# Editing a nanobody against a Fur family regulator

Our target was a ferric uptake regulator from Sinomicrobium, one of the Fur family of metal-sensing bacterial transcription factors. The site spanned a helix end and its adjoining loop, nearby strands, and patches near both ends of the chain.

The target sequence, possibly a single domain of the protein: MSAAMTPVNKDIENLLRSHRLKRTSARMEILSLLLGSSHTISYNDISDALGDNFDKSTVYRTLNSFEEKGIIHAVNDGTGGIKYAVTREEGREAHVHFKCDNCSQTYCLPDTKIPNVKAPRGFVIKNSSLLINGTCKYCS

The starting nanobody: EVQLVESGGGLVQAGGSLRLFCAASGFTVGTFAMAWLRQAPGKRREWVALIDIFGRAKYADSVKDRFTISRDNAKNTVSLQMNSLKPEDTAIYFCAREYYMETDLWGQGTQVTVSS

In silico complex, binder last:
């Protein structure tokens, strides 16, 4: 069997190596789901797709490790839980997302910039996020 | 090598039907969101249909209720059933792989011509 009939395993292995993580089955499968998706996906989507292959604590810890390393980021779009996506620009602290009101899917907008916001003296900005609502290209 | 090859295009009269096929090699279609796009002469490429990794399908408004995207994991193919064709559907149709909301792979396309 060639790697040609599986997810982009080389890209996933390179991503793990660049963040100093060893390959495991859980890491490979979770990143494959995230990279193959056209939108952010929920913990439940990931857990359901993996079935009984991994217990829920393994999935949760793997997602936390990826988030800590900056491989993925979490989005709360108000639809009942946290969604995840692979972070395209390493070290980026500000993320713009688009929630479709028709299909309830949330997309990353990596080329869209959050405006520079100045905080009053003594306030320190740690991160910023922007959620835009509308109709996605797949529903319009 | 990783590639997509479209087939099934041709000339059909308005109101007719065609079924396009997209054969993937070098990867498994079920692990990526897959799409059909089209480009008419002098027009920009537009998306037509998408099937995500969970099997959920979406359609452009112009083709909704006339076109059906489907996936056959055993044959490693994606297909597009096109019914009630109109001259406005005349275009080169491309099969595409979506990688994190970007098209990162597409084929050479197959011509669909709908005559009145």

Numbering runs sequentially along each chain, with no antibody scheme applied. Every structure and every change in binding you will meet was predicted by computer, and none was measured. Each candidate was built on the running best and compared with it.

## 1. E98L

We began in the nanobody's CDR3, with E98L. The glutamate only grazed target G36 and Y138.

The modelled interaction got stronger, and this candidate became the running best. L98 settled against target S38, as did binder A33 and L50, while binder K58 gained a hydrogen bond to target Q105. Replacing a charge that had no partner with a nonpolar side chain probably let the surfaces close around S38.

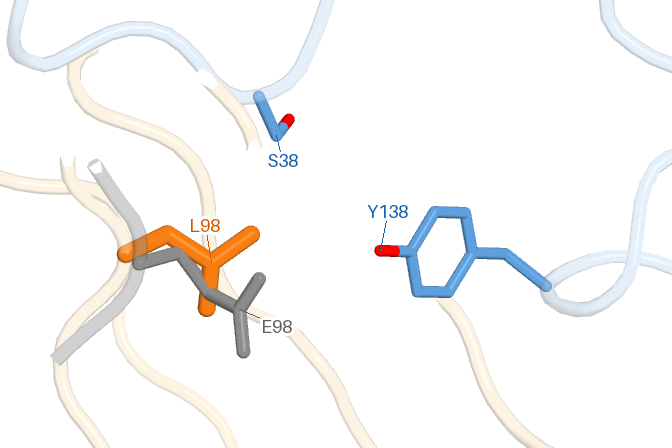
E98L near target S38 and Y138, with the old side chain in gray, the new one in orange and target residues in blue. Here and below, any dashes link polar atoms that lie close in one sampled model; only those that persist from model to model count as bonds in the text.

## 2. I53R and Y99F

Next came I53R in CDR2 and Y99F in CDR3. The isoleucine rested on target L33 and S37; the tyrosine lay against target V8 and L35 and hydrogen-bonded to D11.

The modelled interaction became much weaker, and the nanobody could no longer be placed reliably. Arginine may have suited the leucine contact poorly, and phenylalanine lacks tyrosine's hydrogen-bonding hydroxyl. Either could have been responsible.

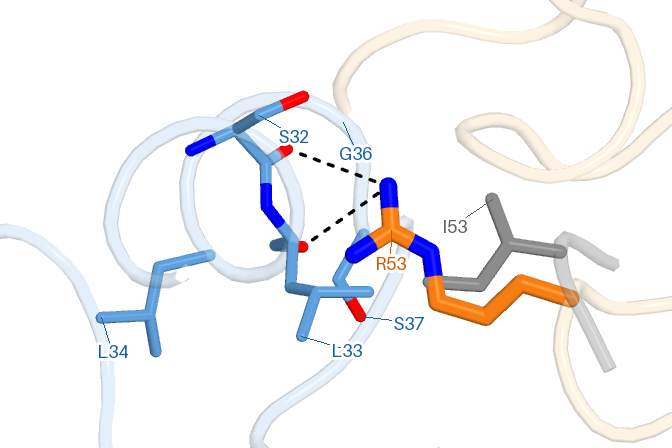
I53R beside target L33, G36 and S37.

## 3. F32Y and A33T

This candidate carried two CDR1 edits, F32Y and A33T. F32 touched target V8, while A33 sat against target S38 and shared a backbone hydrogen bond with G36.

Together they made the modelled interaction far weaker, leaving no trustworthy arrangement. A branched threonine might have crowded that close backbone approach, or the tyrosine hydroxyl might have fitted badly near V8.

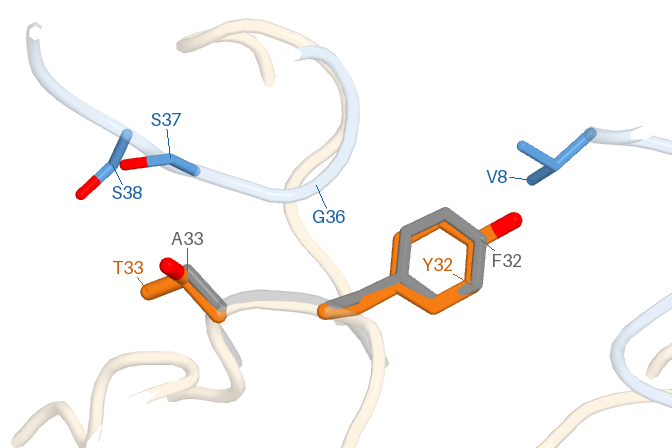
F32Y and A33T with target V8, G36, S37 and S38.

## 4. R56L and Y99E

Here R56L in CDR2 accompanied Y99E. Binder R56 had formed a salt bridge with target D45 at the start, but now only brushed H39, D45 and Q105. Y99 still held target V8, L35 and D11.

The result was a much weaker modelled interaction with no dependable geometry. Glutamate would trade a ring for a negative charge near D11, a plausible cause, though R56L could also have contributed.

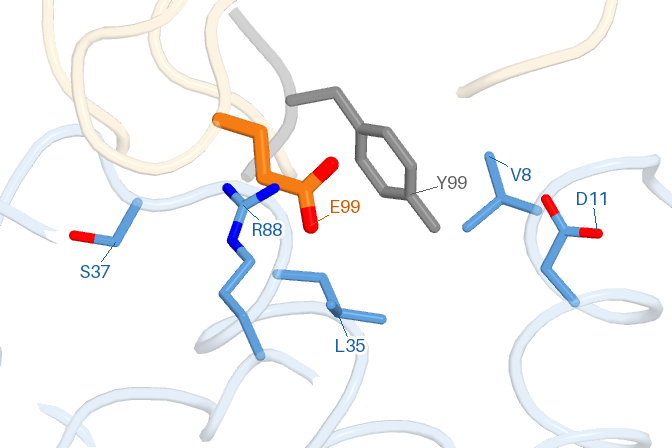
Y99E near target V8, D11 and L35.

## 5. M101Q

Now take M101Q, in CDR3. The methionine lay across target S38, H39, T40 and C108.

The modelled interaction held steady, so the edit was not kept. Q101 stayed against S38 and hydrogen-bonded to the C108 backbone, while binder L50 lost target S38 and binder K58 lost target Q105. The new bond may simply have offset the losses.

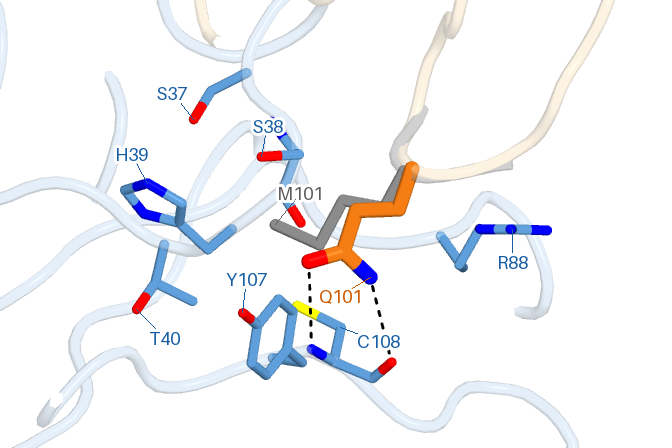
M101Q among target S38, H39, T40 and C108.

## 6. Y99V and M101Q

M101Q returned, this time with Y99V. The edits replaced the methionine spanning target S38 to T40 and C108, and the tyrosine on target V8, L35 and D11.

The modelled interaction weakened sharply, and the placement became uncertain. Because M101Q alone had been neutral, suspicion fell on Y99V. Valine probably lacked the reach to cover that patch, and it had no hydroxyl to offer D11.

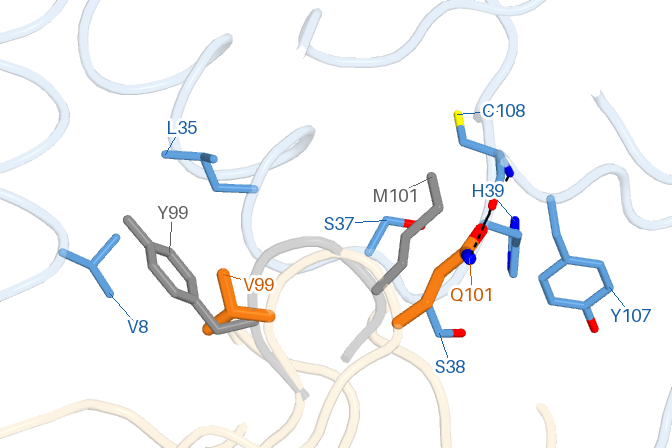
Y99V and M101Q with target V8, L35, S38, H39 and C108.

## 7. T31L and F54Y

This pair was T31L in CDR1 and F54Y in CDR2. The threonine skimmed target S32 and G36, and the phenylalanine leaned on target I41 and D45.

A far weaker modelled interaction followed, without a credible docking position. The added hydroxyl may have disturbed the fit beside I41, but the bulkier L31 was also a suspect.

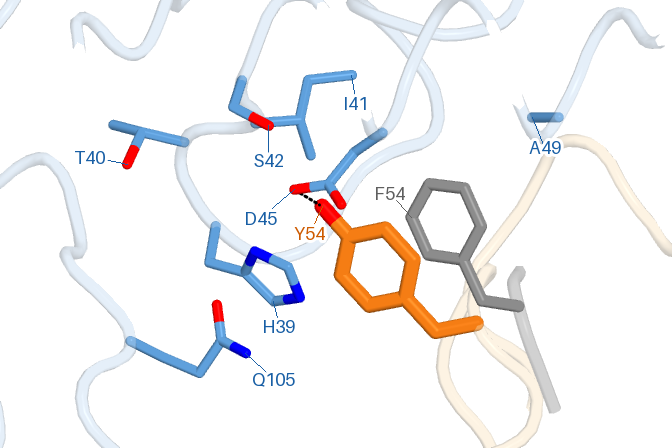
F54Y beside target I41, D45 and A49.

## 8. K58N

K58N altered a CDR2 lysine that touched target C103 and Y138 and hydrogen-bonded to Q105 and Y107.

Little changed in the modelled interaction, and K58 stayed. Asparagine gave up those bonds but kept C103 and Y138 and added C139. Elsewhere, binder D52 gained a hydrogen bond to target H39, and binder W47 lost one to the target K137 backbone. The lysine's bonds appeared replaceable.

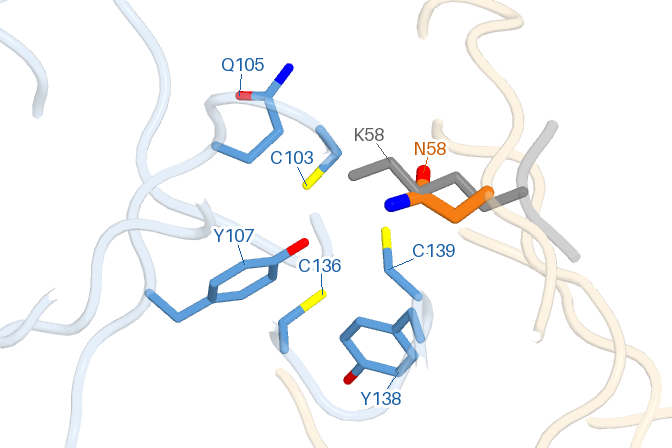
K58N near target C103, Q105, Y107, Y138 and C139.

## 9. T103I

With T103I we came to a CDR3 threonine that had no lasting contact with the target.

The modelled interaction was essentially unchanged, and the edit was dropped. Isoleucine found no partner either, although binder Y100 picked up a hydrogen bond to the target T87 backbone. A greasier side chain presumably had little to offer facing away from the contact surface.

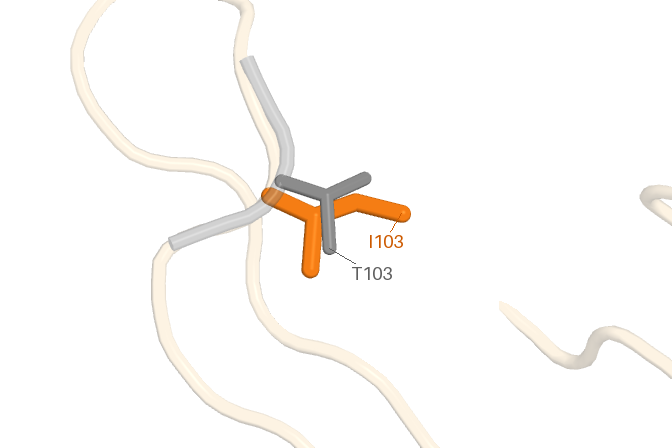
T103I, with no target residue near enough to be drawn.

## 10. F54H

F54H stood alone, replacing the CDR2 ring that rested on target I41 and D45.

The modelled interaction got much weaker, and no reliable complex emerged. This time we could attribute the change to one position. Histidine is smaller and more polar than phenylalanine, which suggested that the patch at I41 preferred a fully nonpolar ring.

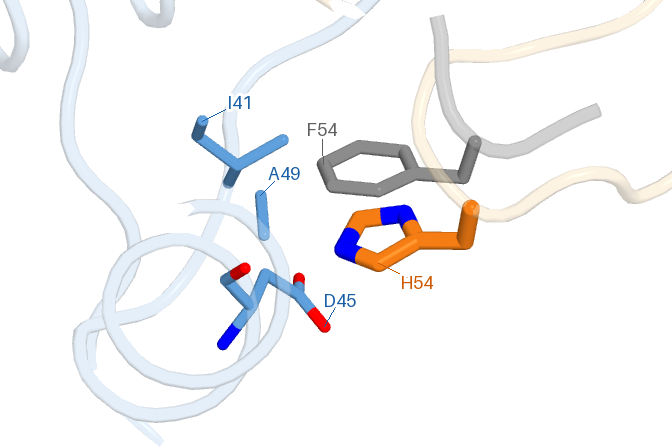
F54H with target I41, D45 and A49.

## 11. A33S and L98F

A33S and L98F changed two binder residues that both touched target S38, with A33 also bonded to the target G36 backbone.

The modelled interaction came out about level, and neither edit was retained. S33 preserved the G36 bond and added hydrogen bonds to S38, while F98 reached target Y138 as well as S38. However, binder L50 left S38 and binder K58 lost its bond to target Q105, so gains and losses may have cancelled.

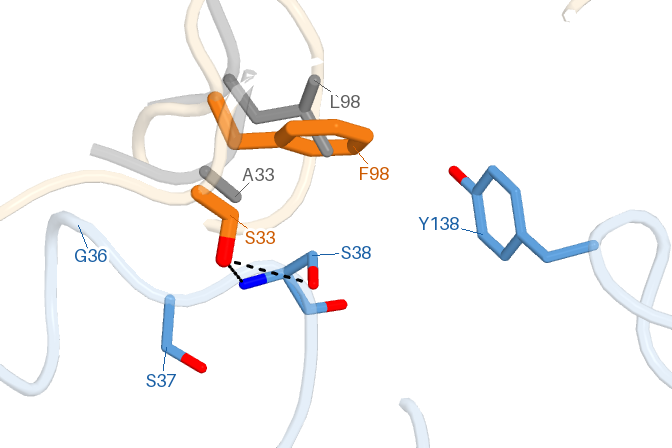
A33S and L98F around target G36, S38 and Y138.

## 12. T31E and Y59F

Then came T31E in CDR1 and Y59F in CDR2. T31 sat at the fringe of target S32 and G36, and Y59 at the fringe of target Y138.

We saw no real shift in the modelled interaction, and the running best stood. Both replacements remained just as marginal, which probably explained the tolerance. Binder L50 and K58 again lost their links to target S38 and Q105.

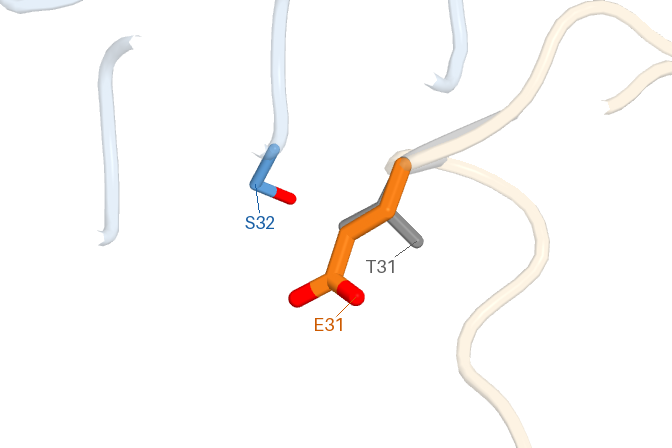
T31E beside target S32.

## 13. A33G

A33G removed a single methyl group from the CDR1 residue that touched target S38 and bonded to the G36 backbone.

That left the modelled interaction far weaker and the nanobody's position in doubt. Glycine can still make a backbone hydrogen bond, so the likelier causes were lost contact with S38 and a more flexible loop. Serine, tolerated earlier, had kept a small side chain here.

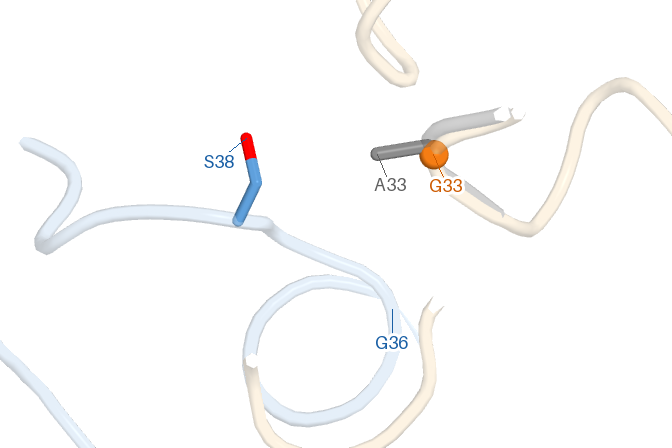
A33G next to target G36 and S38.

## 14. R56K and M101Q

This candidate joined R56K to M101Q. The arginine lightly touched target H39, D45 and Q105, and the methionine covered target S38, H39, T40 and C108.

The modelled interaction got much stronger, and both edits entered the running best. Q101 lay against S38, H39 and C108 and bonded to the C108 backbone, while binder D52 moved against H39. K56 had no lasting target contact. Since M101Q alone had been neutral, the gain seemed to need R56K, alone or in combination. Perhaps the slimmer lysine let its neighbours settle, but the contacts did not explain so large a change.

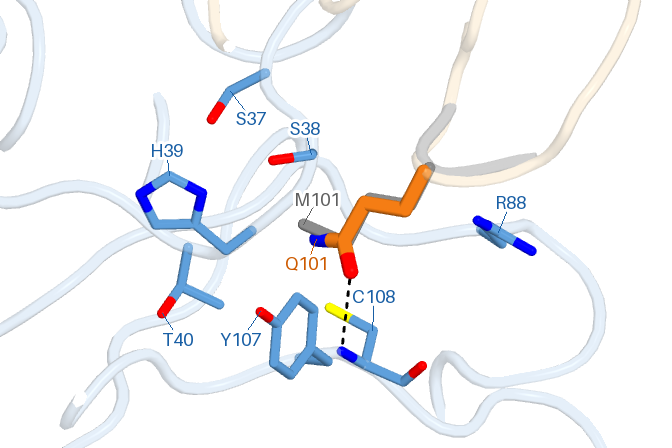
M101Q with target S38, H39, T40 and C108.

## 15. L50F and Y100V

Next were L50F in CDR2 and Y100V in CDR3. L50 touched target S38 and Y138. Y100 lay against target L35, V86 and R88, and its backbone hydrogen-bonded to L35 and R88.

The pair yielded a much weaker modelled interaction. F50 kept both partners, while V100 retained only the L35 backbone bond and contact with R88. Binder D52, D61 and L98 lost links to target H39, S140 and S38, respectively. The larger F50 might have pushed the surfaces apart, or branched valine might have strained the loop; we could not separate the two.

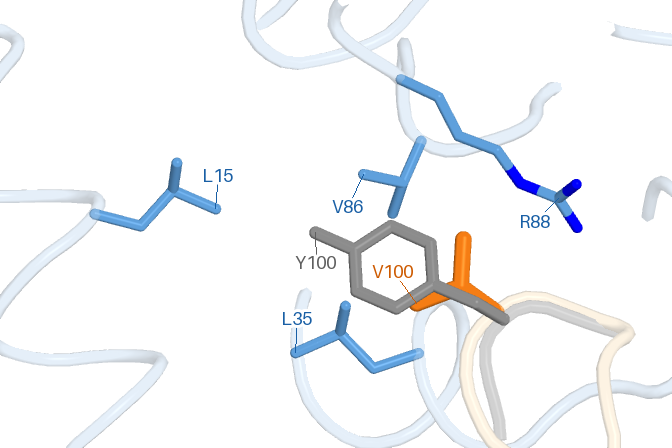
Y100V near target L35, V86 and R88.

## 16. T28S and Y100N

T28S in CDR1 was paired with Y100N. The threonine had no regular target partner, whereas the tyrosine engaged target L35, V86 and R88.

This time the modelled interaction grew stronger, and the candidate became the running best. S28 remained out of contact. N100 kept both the backbone bond and the close contact with L35 but released V86 and R88, and binder D52 left target H39. The ring was evidently dispensable. Asparagine may have suited the loop's shape, but the contacts did not explain the gain, and neither edit was tested alone.

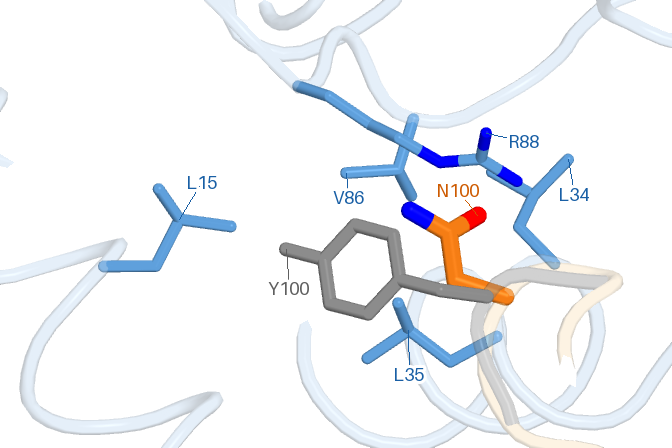
Y100N beside target L35, V86 and R88.

## 17. L98F

L98F now appeared by itself, replacing the CDR3 leucine on target S38.

The modelled interaction stayed about the same, so leucine remained. F98 added target Y138, and binder Q101 gained a backbone bond to target S37, but binder L50 and I53 lost target S38 and G36. The larger ring seemed only to redistribute contacts.

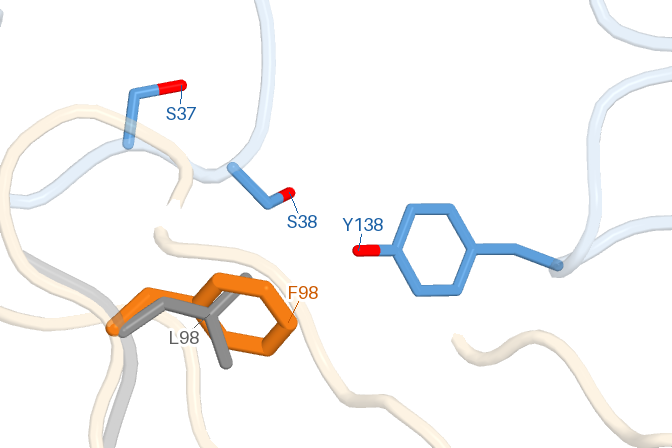
L98F with target S37, S38 and Y138.

## What this target wants from a binder

The overall best was candidate 16, carrying T28S, R56K, E98L, Y100N and M101Q. Its interface was confidently predicted, and its modelled interaction was much stronger than the starting nanobody's.

Its sequence: EVQLVESGGGLVQAGGSLRLFCAASGFSVGTFAMAWLRQAPGKRREWVALIDIFGKAKYADSVKDRFTISRDNAKNTVSLQMNSLKPEDTAIYFCARLYNQETDLWGQGTQVTVSS

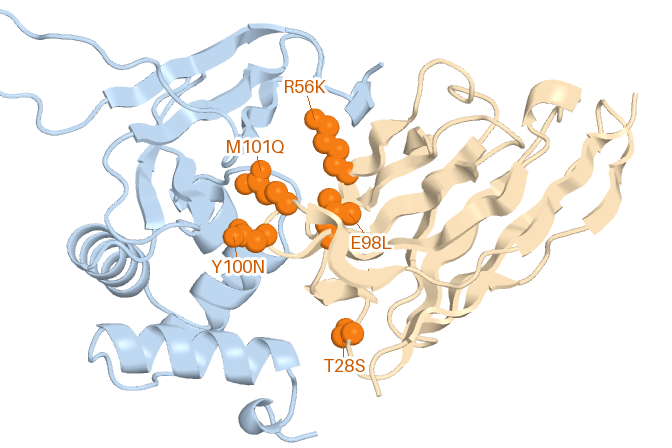
The whole final complex, with the target in pale blue, the binder in pale orange and side chains that differ from the start as orange spheres.

The predictions favored a close fit around target L35 to H39. Binder positions 33 and 100 supplied backbone bonds to target G36 and L35. Position 33 suited a small side chain, alanine or serine, and position 98 a nonpolar one against target S38, with leucine sufficient. Glutamine at 101, bonded to the target C108 backbone, was favored together with lysine at 56.

Around that core, they favored keeping binder Y99 on target L35 and D11, and binder F54 on target I41. Binder F32 and I53 covered target V8 and L33, while binder W47, L50 and K58 gathered around target Y138. Binder E102 kept its salt bridge to target R88, though its contribution was never tested.

The clearest things to avoid in the binder were glycine at 33, histidine at 54 and the unpartnered glutamate at 98. Every candidate that replaced Y99 also had a much weaker modelled interaction, although each carried a second edit. Extra contacts alone were a poor guide: the predictions favored side chains that fitted while leaving the central backbone bonds in place.